# Substitutions in a minibinder against archaemetzincin

The target is archaemetzincin from the TACK group, possibly a single domain of it.

Target sequence: MSLQDKIKILLQPLGLVENDLTYYVSSRLNEAFKYLEFVISHKHLELPTHALNESRRQYNSSVVLDELLRLYNKGLFGYYQKVVGLADVDAYVLGLNFVFGEAILGGPVAVVYLARLRSEFYGEMRNREILVERTCKEVVHELGHTFGLRHCPNPKCVMHFSNTILDVDFKEMLFCLRCQSTLMHSFTSLTI

Starting binder, 64 residues: MVTLDDFTPEELAELRAMVADGMAVRLLGGRAFIVFVDGYKDDDAIRRLSSAELETMRDYIRRR

All structures and binding effects here are computed by a model, not measured.

## F33M/R64E

Binder Phe33, on the second strand, rests against target Leu69 and Ile104, while the binder's terminal Arg64 lies near the like-charged target Arg150. F33M/R64E leaves predicted binding much as it is. Met33 keeps only Ile104, and Glu64 finds no steady partner. The starting design remains the parent sequence, the best so far.

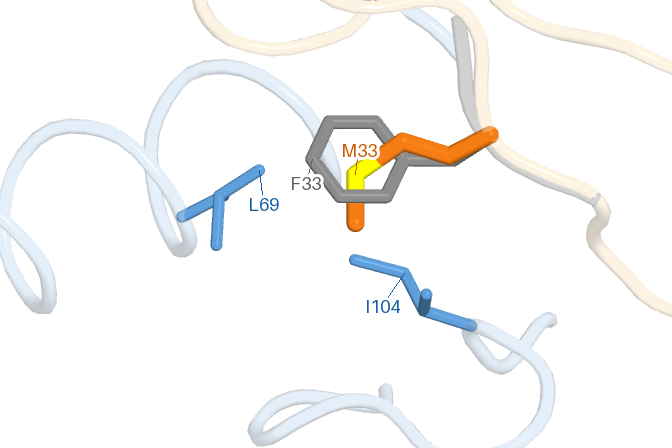
F33M beside target Leu69 and Ile104, with the old side chain gray, the new one orange and target residues blue. Only one of the repeated predictions is pictured each time, with dashes for its possible hydrogen bonds; the discussion ignores those that don't recur across predictions.

## V35K/F36L

On the binder's second strand, Val35 contacts target Glu102, Ala103 and Ile104. Binder Phe36 pairs its backbone with Ala103 and lies against Leu105, His145, Arg150 and His151. The change sharply decreases predicted affinity, and no reliable complex emerges. Lysine may suit the partly nonpolar site poorly, though leucine could also contribute.

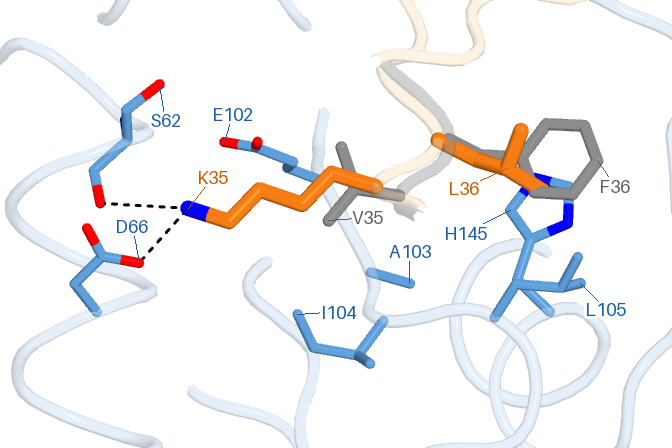
V35K/F36L with target Glu102, Ala103, Ile104, Leu105 and His145.

## L28R/D42E

Leu28, on the binder's first strand, sits against target Leu65, Asp66, Leu69 and Ile104; binder loop residue Asp42 grazes target Leu96. Per the model, this pair probably lowers affinity. Arg28 retains only Asp66, Glu42 has no stable contact, and binder Gly29 loses its backbone hydrogen bond to Asp66. Giving up hydrophobic contact is a plausible cause.

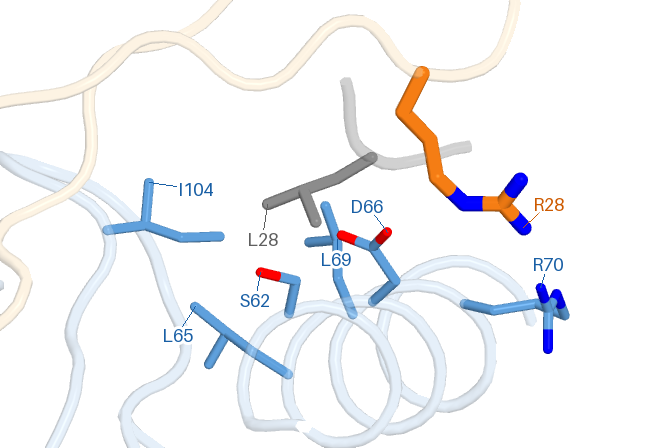
L28R among target Leu65, Asp66, Leu69 and Ile104.

## D21E/L28I

Asp21, in the binder's first helix, forms a salt bridge with target Arg150 and hydrogen bonds to His151; binder Leu28 covers the patch around target Leu69. Under D21E/L28I, predicted affinity holds steady. Glu21 keeps the bridge and the backbone bond, and Ile28 touches Asp66 and Leu69. Preserving acidic and aliphatic character seems sufficient, despite some lost contacts.

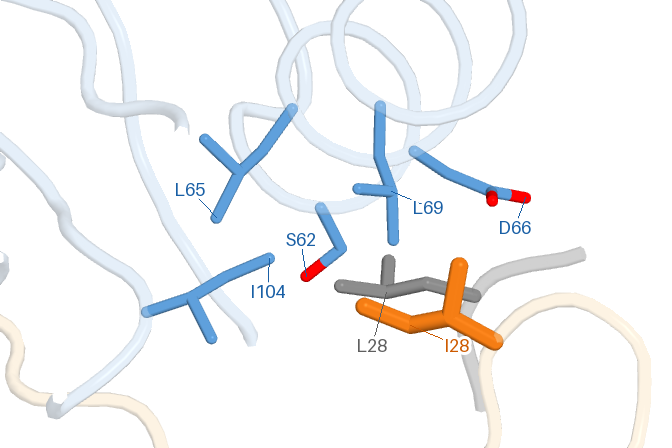
L28I with target Leu65, Asp66, Leu69 and Ile104.

## D21E/M23E

Binder Asp21 bridges to target Arg150, and Met23, on the binder's first strand, brushes Arg150 and Leu105. Against the parent sequence, this mutant ranks about equally for predicted binding. Glu23 now bridges to Arg150, while binder Glu21 and Glu14 do not, so the arginine appears simply to exchange partners.

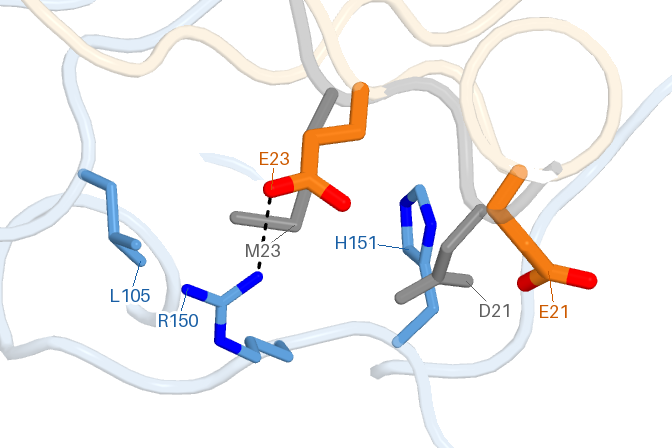
D21E/M23E near target Leu105, Arg150 and His151.

## F36I/D38E

Binder Phe36 lies between target Leu105 and His151. Further along the strand, Asp38 pairs with the backbone of target Phe100 and Gly101 and hydrogen bonds to His141, His145 and His151, close to the acidic Glu142. Think of this pair as neutral for predicted binding. Ile36 keeps Ala103, Leu105 and His145, so a ring is apparently dispensable. Glu38 loses the backbone pairing but reaches target Ser162, still near Glu142.

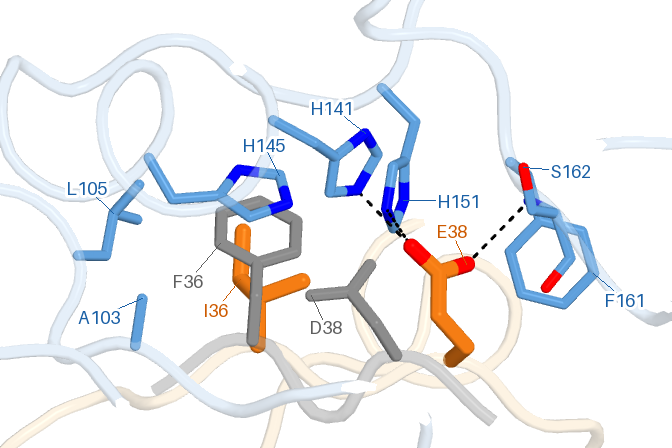
F36I/D38E with target Leu105, His141, His145, His151 and Ser162.

## D21E/K41H

Binder Asp21 engages target Arg150 and His151, and binder loop residue Lys41 leans on target Phe161. These substitutions leave modelled binding essentially unchanged. Glu21 holds both partners, while His41 only skims target Leu96, suggesting that the Phe161 contact contributes little here.

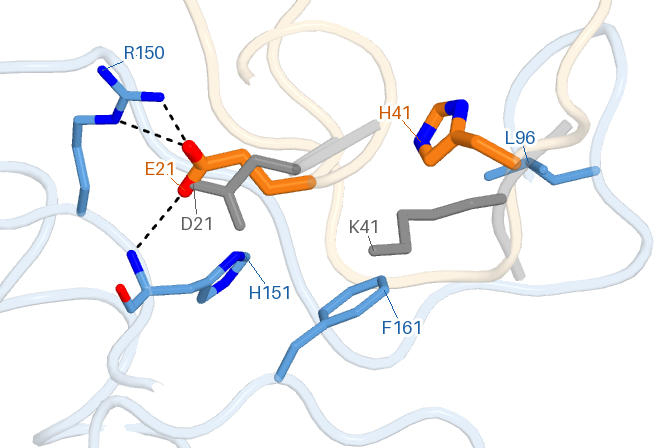
D21E/K41H with target Leu96, Arg150, His151 and Phe161.

## F33Y/Y40F

Binder Phe33 contacts target Leu69 and Ile104, whereas binder loop residue Tyr40 is only loosely near target Leu96, Phe98 and Asn163. The change does not appreciably alter predicted affinity. Both new rings keep the old contacts, so neither hydroxyl seems to matter much.

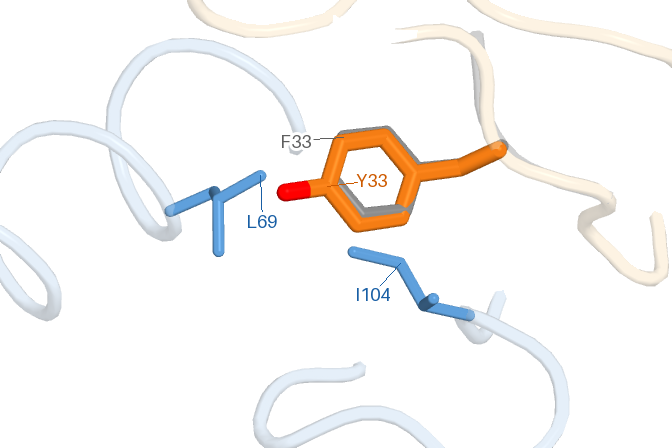
F33Y against target Leu69 and Ile104.

## V35G/D42Y

Binder Val35 lies on the target strand from Glu102 to Ile104, and binder Asp42 is at the fringe of target Leu96. The model indicates that this pair probably lowers affinity greatly, and it cannot place the binder with confidence. Glycine removes packing and tends to loosen strands, a likely explanation, though Tyr42 is not excluded.

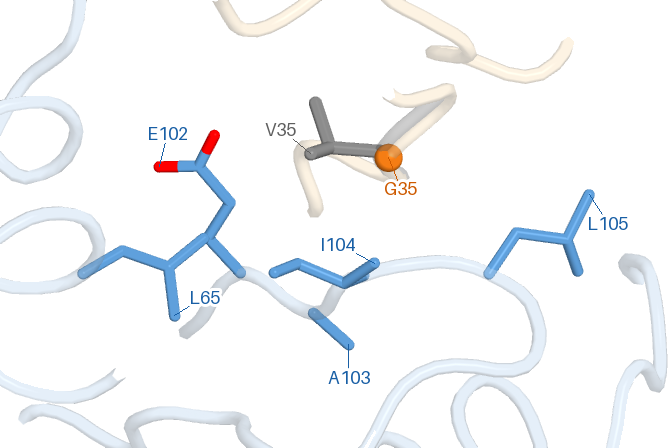
V35G over target Glu102, Ala103 and Ile104.

## G29S/I34D

The backbone of binder loop residue Gly29 bonds to target Asp66. Binder Ile34 meets target Leu105 through both backbone pairing and side-chain contact. With G29S/I34D, expected affinity goes down, and the binding geometry is uncertain. Aspartate is a poor strand former and an awkward neighbour for leucine; serine might also strain the loop.

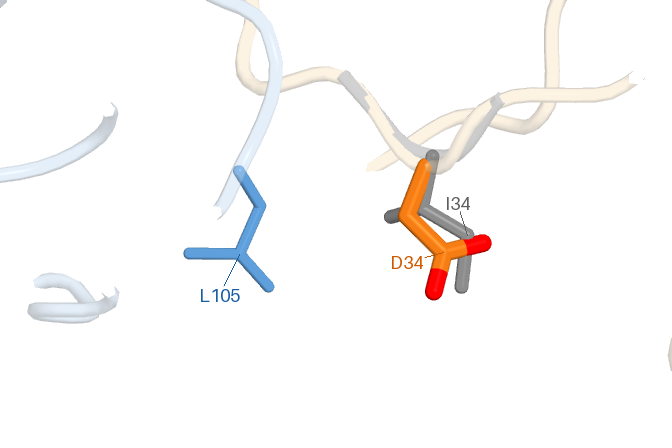
I34D beside target Leu105.

## D21H/L28H

Binder Asp21 supplies a countercharge to target Arg150, and binder Leu28 covers target Leu65, Leu69 and Ile104. This mutant ranks far below the parent sequence for predicted binding, with no dependable structure. Removing the acid and putting a polar ring on a hydrophobic patch could each be costly.

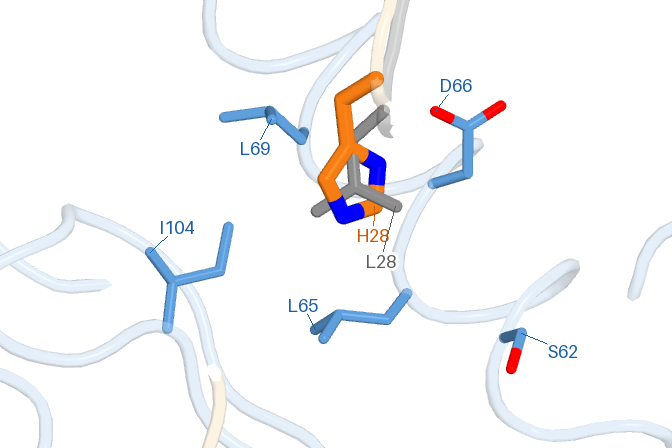
L28H facing target Leu65, Asp66, Leu69 and Ile104.

## M23D/K41Y

Binder Met23 lightly touches target Leu105 and Arg150, while binder Lys41 contacts target Phe161. This is a large downgrade to predicted binding, and the model settles on no convincing arrangement. Since Glu23 and His41 were tolerated, the contacts do not explain it.

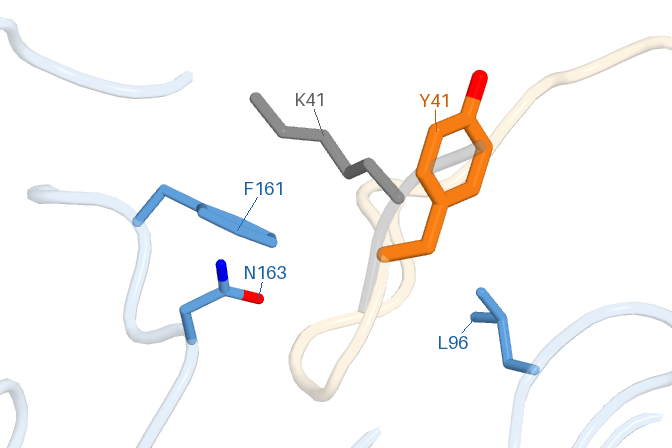
K41Y near target Leu96, Phe161 and Asn163.

## V37A/Y40E

Val37, on the binder's second strand, touches target Val93, Leu96 and Glu102; binder Tyr40 has only glancing contacts. V37A/Y40E strengthens predicted binding and becomes the parent sequence. Ala37 keeps just Glu102, but Glu40 makes backbone hydrogen bonds with target Asn97, Phe98 and Asn163, and binder Gly39 pairs with target Ser162. Binder Glu14 and Asp21 lose their bridges to Arg150. The smaller side chains may let this segment settle closer, though neither substitution is isolated.

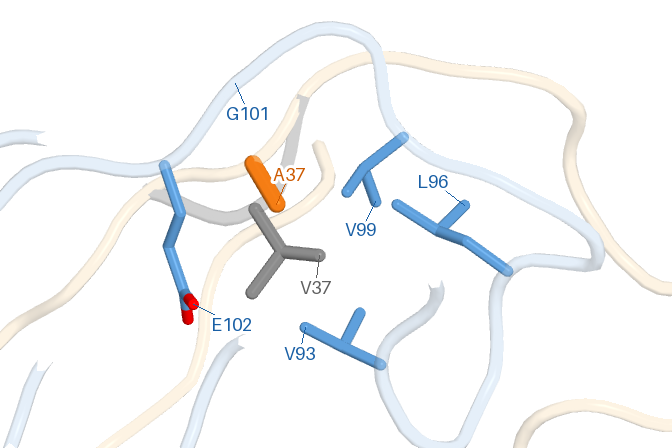
V37A with target Val93, Leu96, Gly101 and Glu102.

## A37Q/D38E

Binder Ala37 touches target Glu102. Binder Asp38 now lies against target Phe100, Phe161 and Ser162, near the acids Glu138 and Glu142. The change greatly decreases predicted affinity. Gln37 hydrogen bonds to Glu102 and Glu38 to His141 and His151, yet the binder's backbone bonds from Gly39 to Ser162 and Glu40 to Asn163 disappear. Glu38 was tolerated earlier, so Gln37, or extra length in this closer fit, may displace the segment.

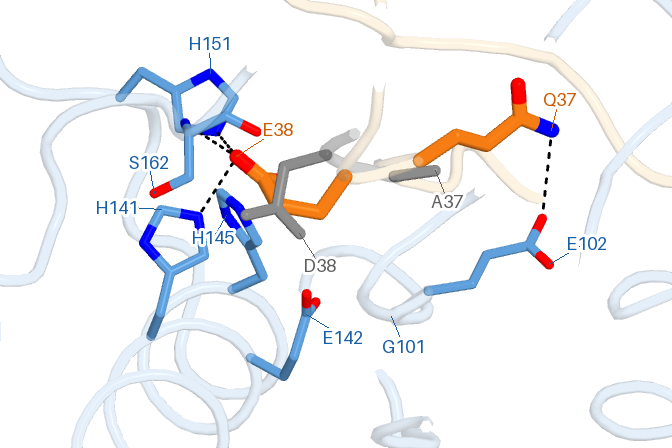
A37Q/D38E with target Glu102, His141, His151 and Ser162.

## F33W/Y60K

Binder Phe33 rests on target Leu69 and Ile104, while Tyr60, in the binder's second helix, no longer has a steady target contact. Per the model, the pair probably lowers affinity substantially, leaving the complex poorly defined. Tryptophan may be too bulky where methionine and tyrosine fit, or Lys60 may disturb the binder's fold.

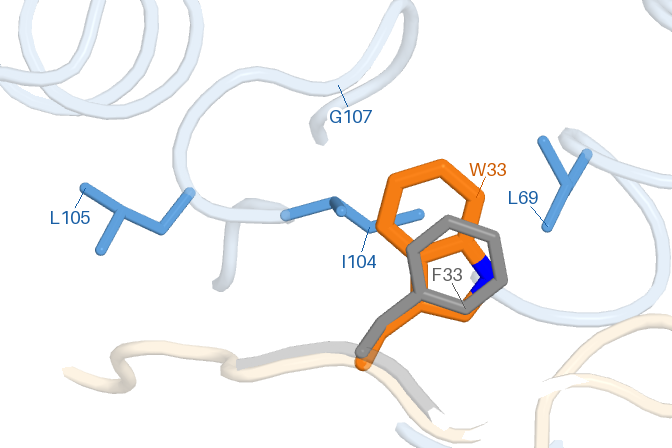
F33W near target Leu69, Ile104 and Leu105.

## D21E/D38K

Binder Asp21 hydrogen bonds to target His151, and binder Asp38 sits near target Glu138 and Glu142. Under these substitutions, predicted affinity falls steeply, with no trustworthy placement. Glu21 was tolerated in the starting background, so suspicion falls on Lys38, whose length may not fit despite its complementary charge.

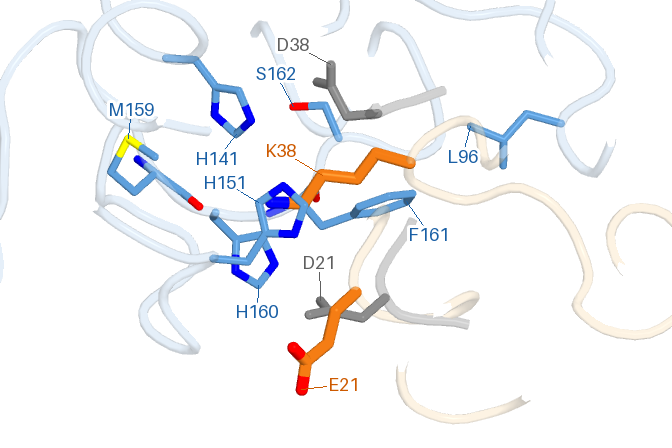
D21E/D38K laid onto the parent sequence's pose, with target His141, His151, Phe161 and Ser162.

## D21Q/E40L

Binder Asp21 bonds to target His151, while binder Glu40 engages target Asn97, Phe98 and Asn163. This mutant ranks far lower than the parent sequence for modelled binding. Gln21 keeps only its backbone bond to His151. Leu40 still pairs with Asn97 and Phe98 but loses the Asn163 bond and the side-chain bond to Asn97, and binder Asp42 releases target Gly95. A weakened polar network may be responsible, at either site.

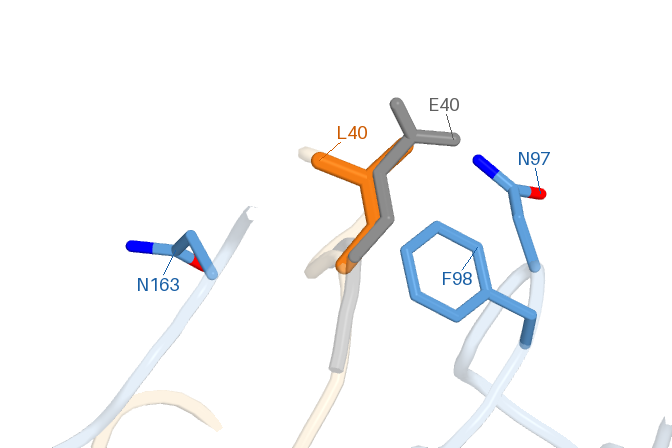
E40L with target Asn97, Phe98 and Asn163.

## D38H/L49M

Binder Asp38 faces the like charges of target Glu138 and Glu142, and binder loop residue Leu49 just reaches target Leu94. Think of this pair as an upgrade to predicted binding; it becomes the parent sequence. His38 keeps the backbone pairing, hydrogen bonds to Glu138 and the Ser162 backbone, and lies against His141 and Phe161. Met49 settles on Leu94. Relieved repulsion and better packing could both contribute.

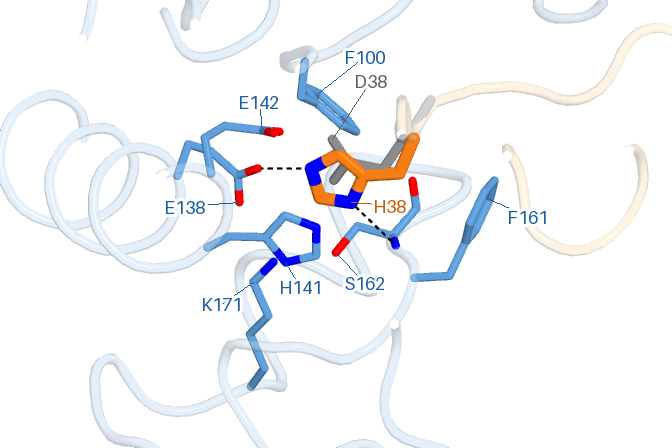
D38H among target Glu138, His141, Glu142, Phe161 and Ser162.

## What the target wants from a binder

The best design carries V37A/D38H/Y40E/L49M. Its predicted binding is far better than the starting design's, and its modelled interface is confident.

Final sequence: MVTLDDFTPEELAELRAMVADGMAVRLLGGRAFIVFAHGEKDDDAIRRMSSAELETMRDYIRRR

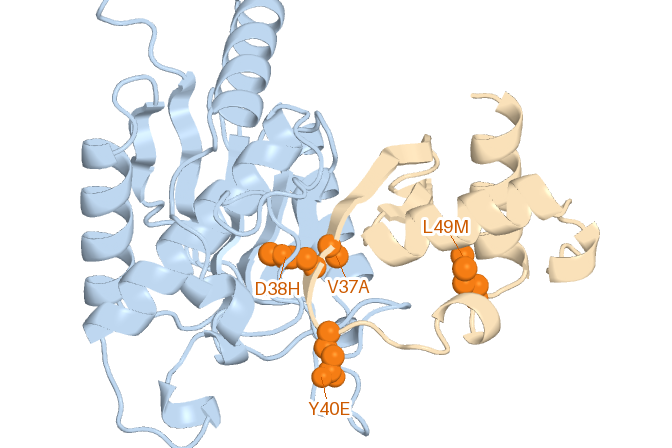
The final complex, with the target pale blue, the binder pale orange and side chains that differ from the start as orange spheres.

The predictions favor a binder strand, residues 34 to 38, paired with the target's Phe100 to Leu105 strand, followed by backbone bonds from binder residues 39 to 42 to the target loops around Asn97 and Asn163. Along this stretch they favor hydrophobic Ile34, Val35 and Phe36 or Ile36, then small Ala37 together with polar Glu40. His38 suits the acidic site by target Glu138, in combination with Met49 on target Leu94.

The target's Leu69 and Ile104 patch is best served by leucine or isoleucine at binder position 28 and phenylalanine, tyrosine or methionine at 33. The best design also retains binder Asp21 at target His151, and binder Arg26, never varied, at target Ser62 and Glu102.

The predictions disfavor mutants with polar or charged residues at 28 or 34, glycine or lysine at 35, tryptophan at 33, glutamine at 37, lysine at 38 or leucine at 40. The same holds for a nonacidic residue at 21 and for M23D/K41Y. Every substitution was tried with a partner, so these preferences for single positions remain inferences.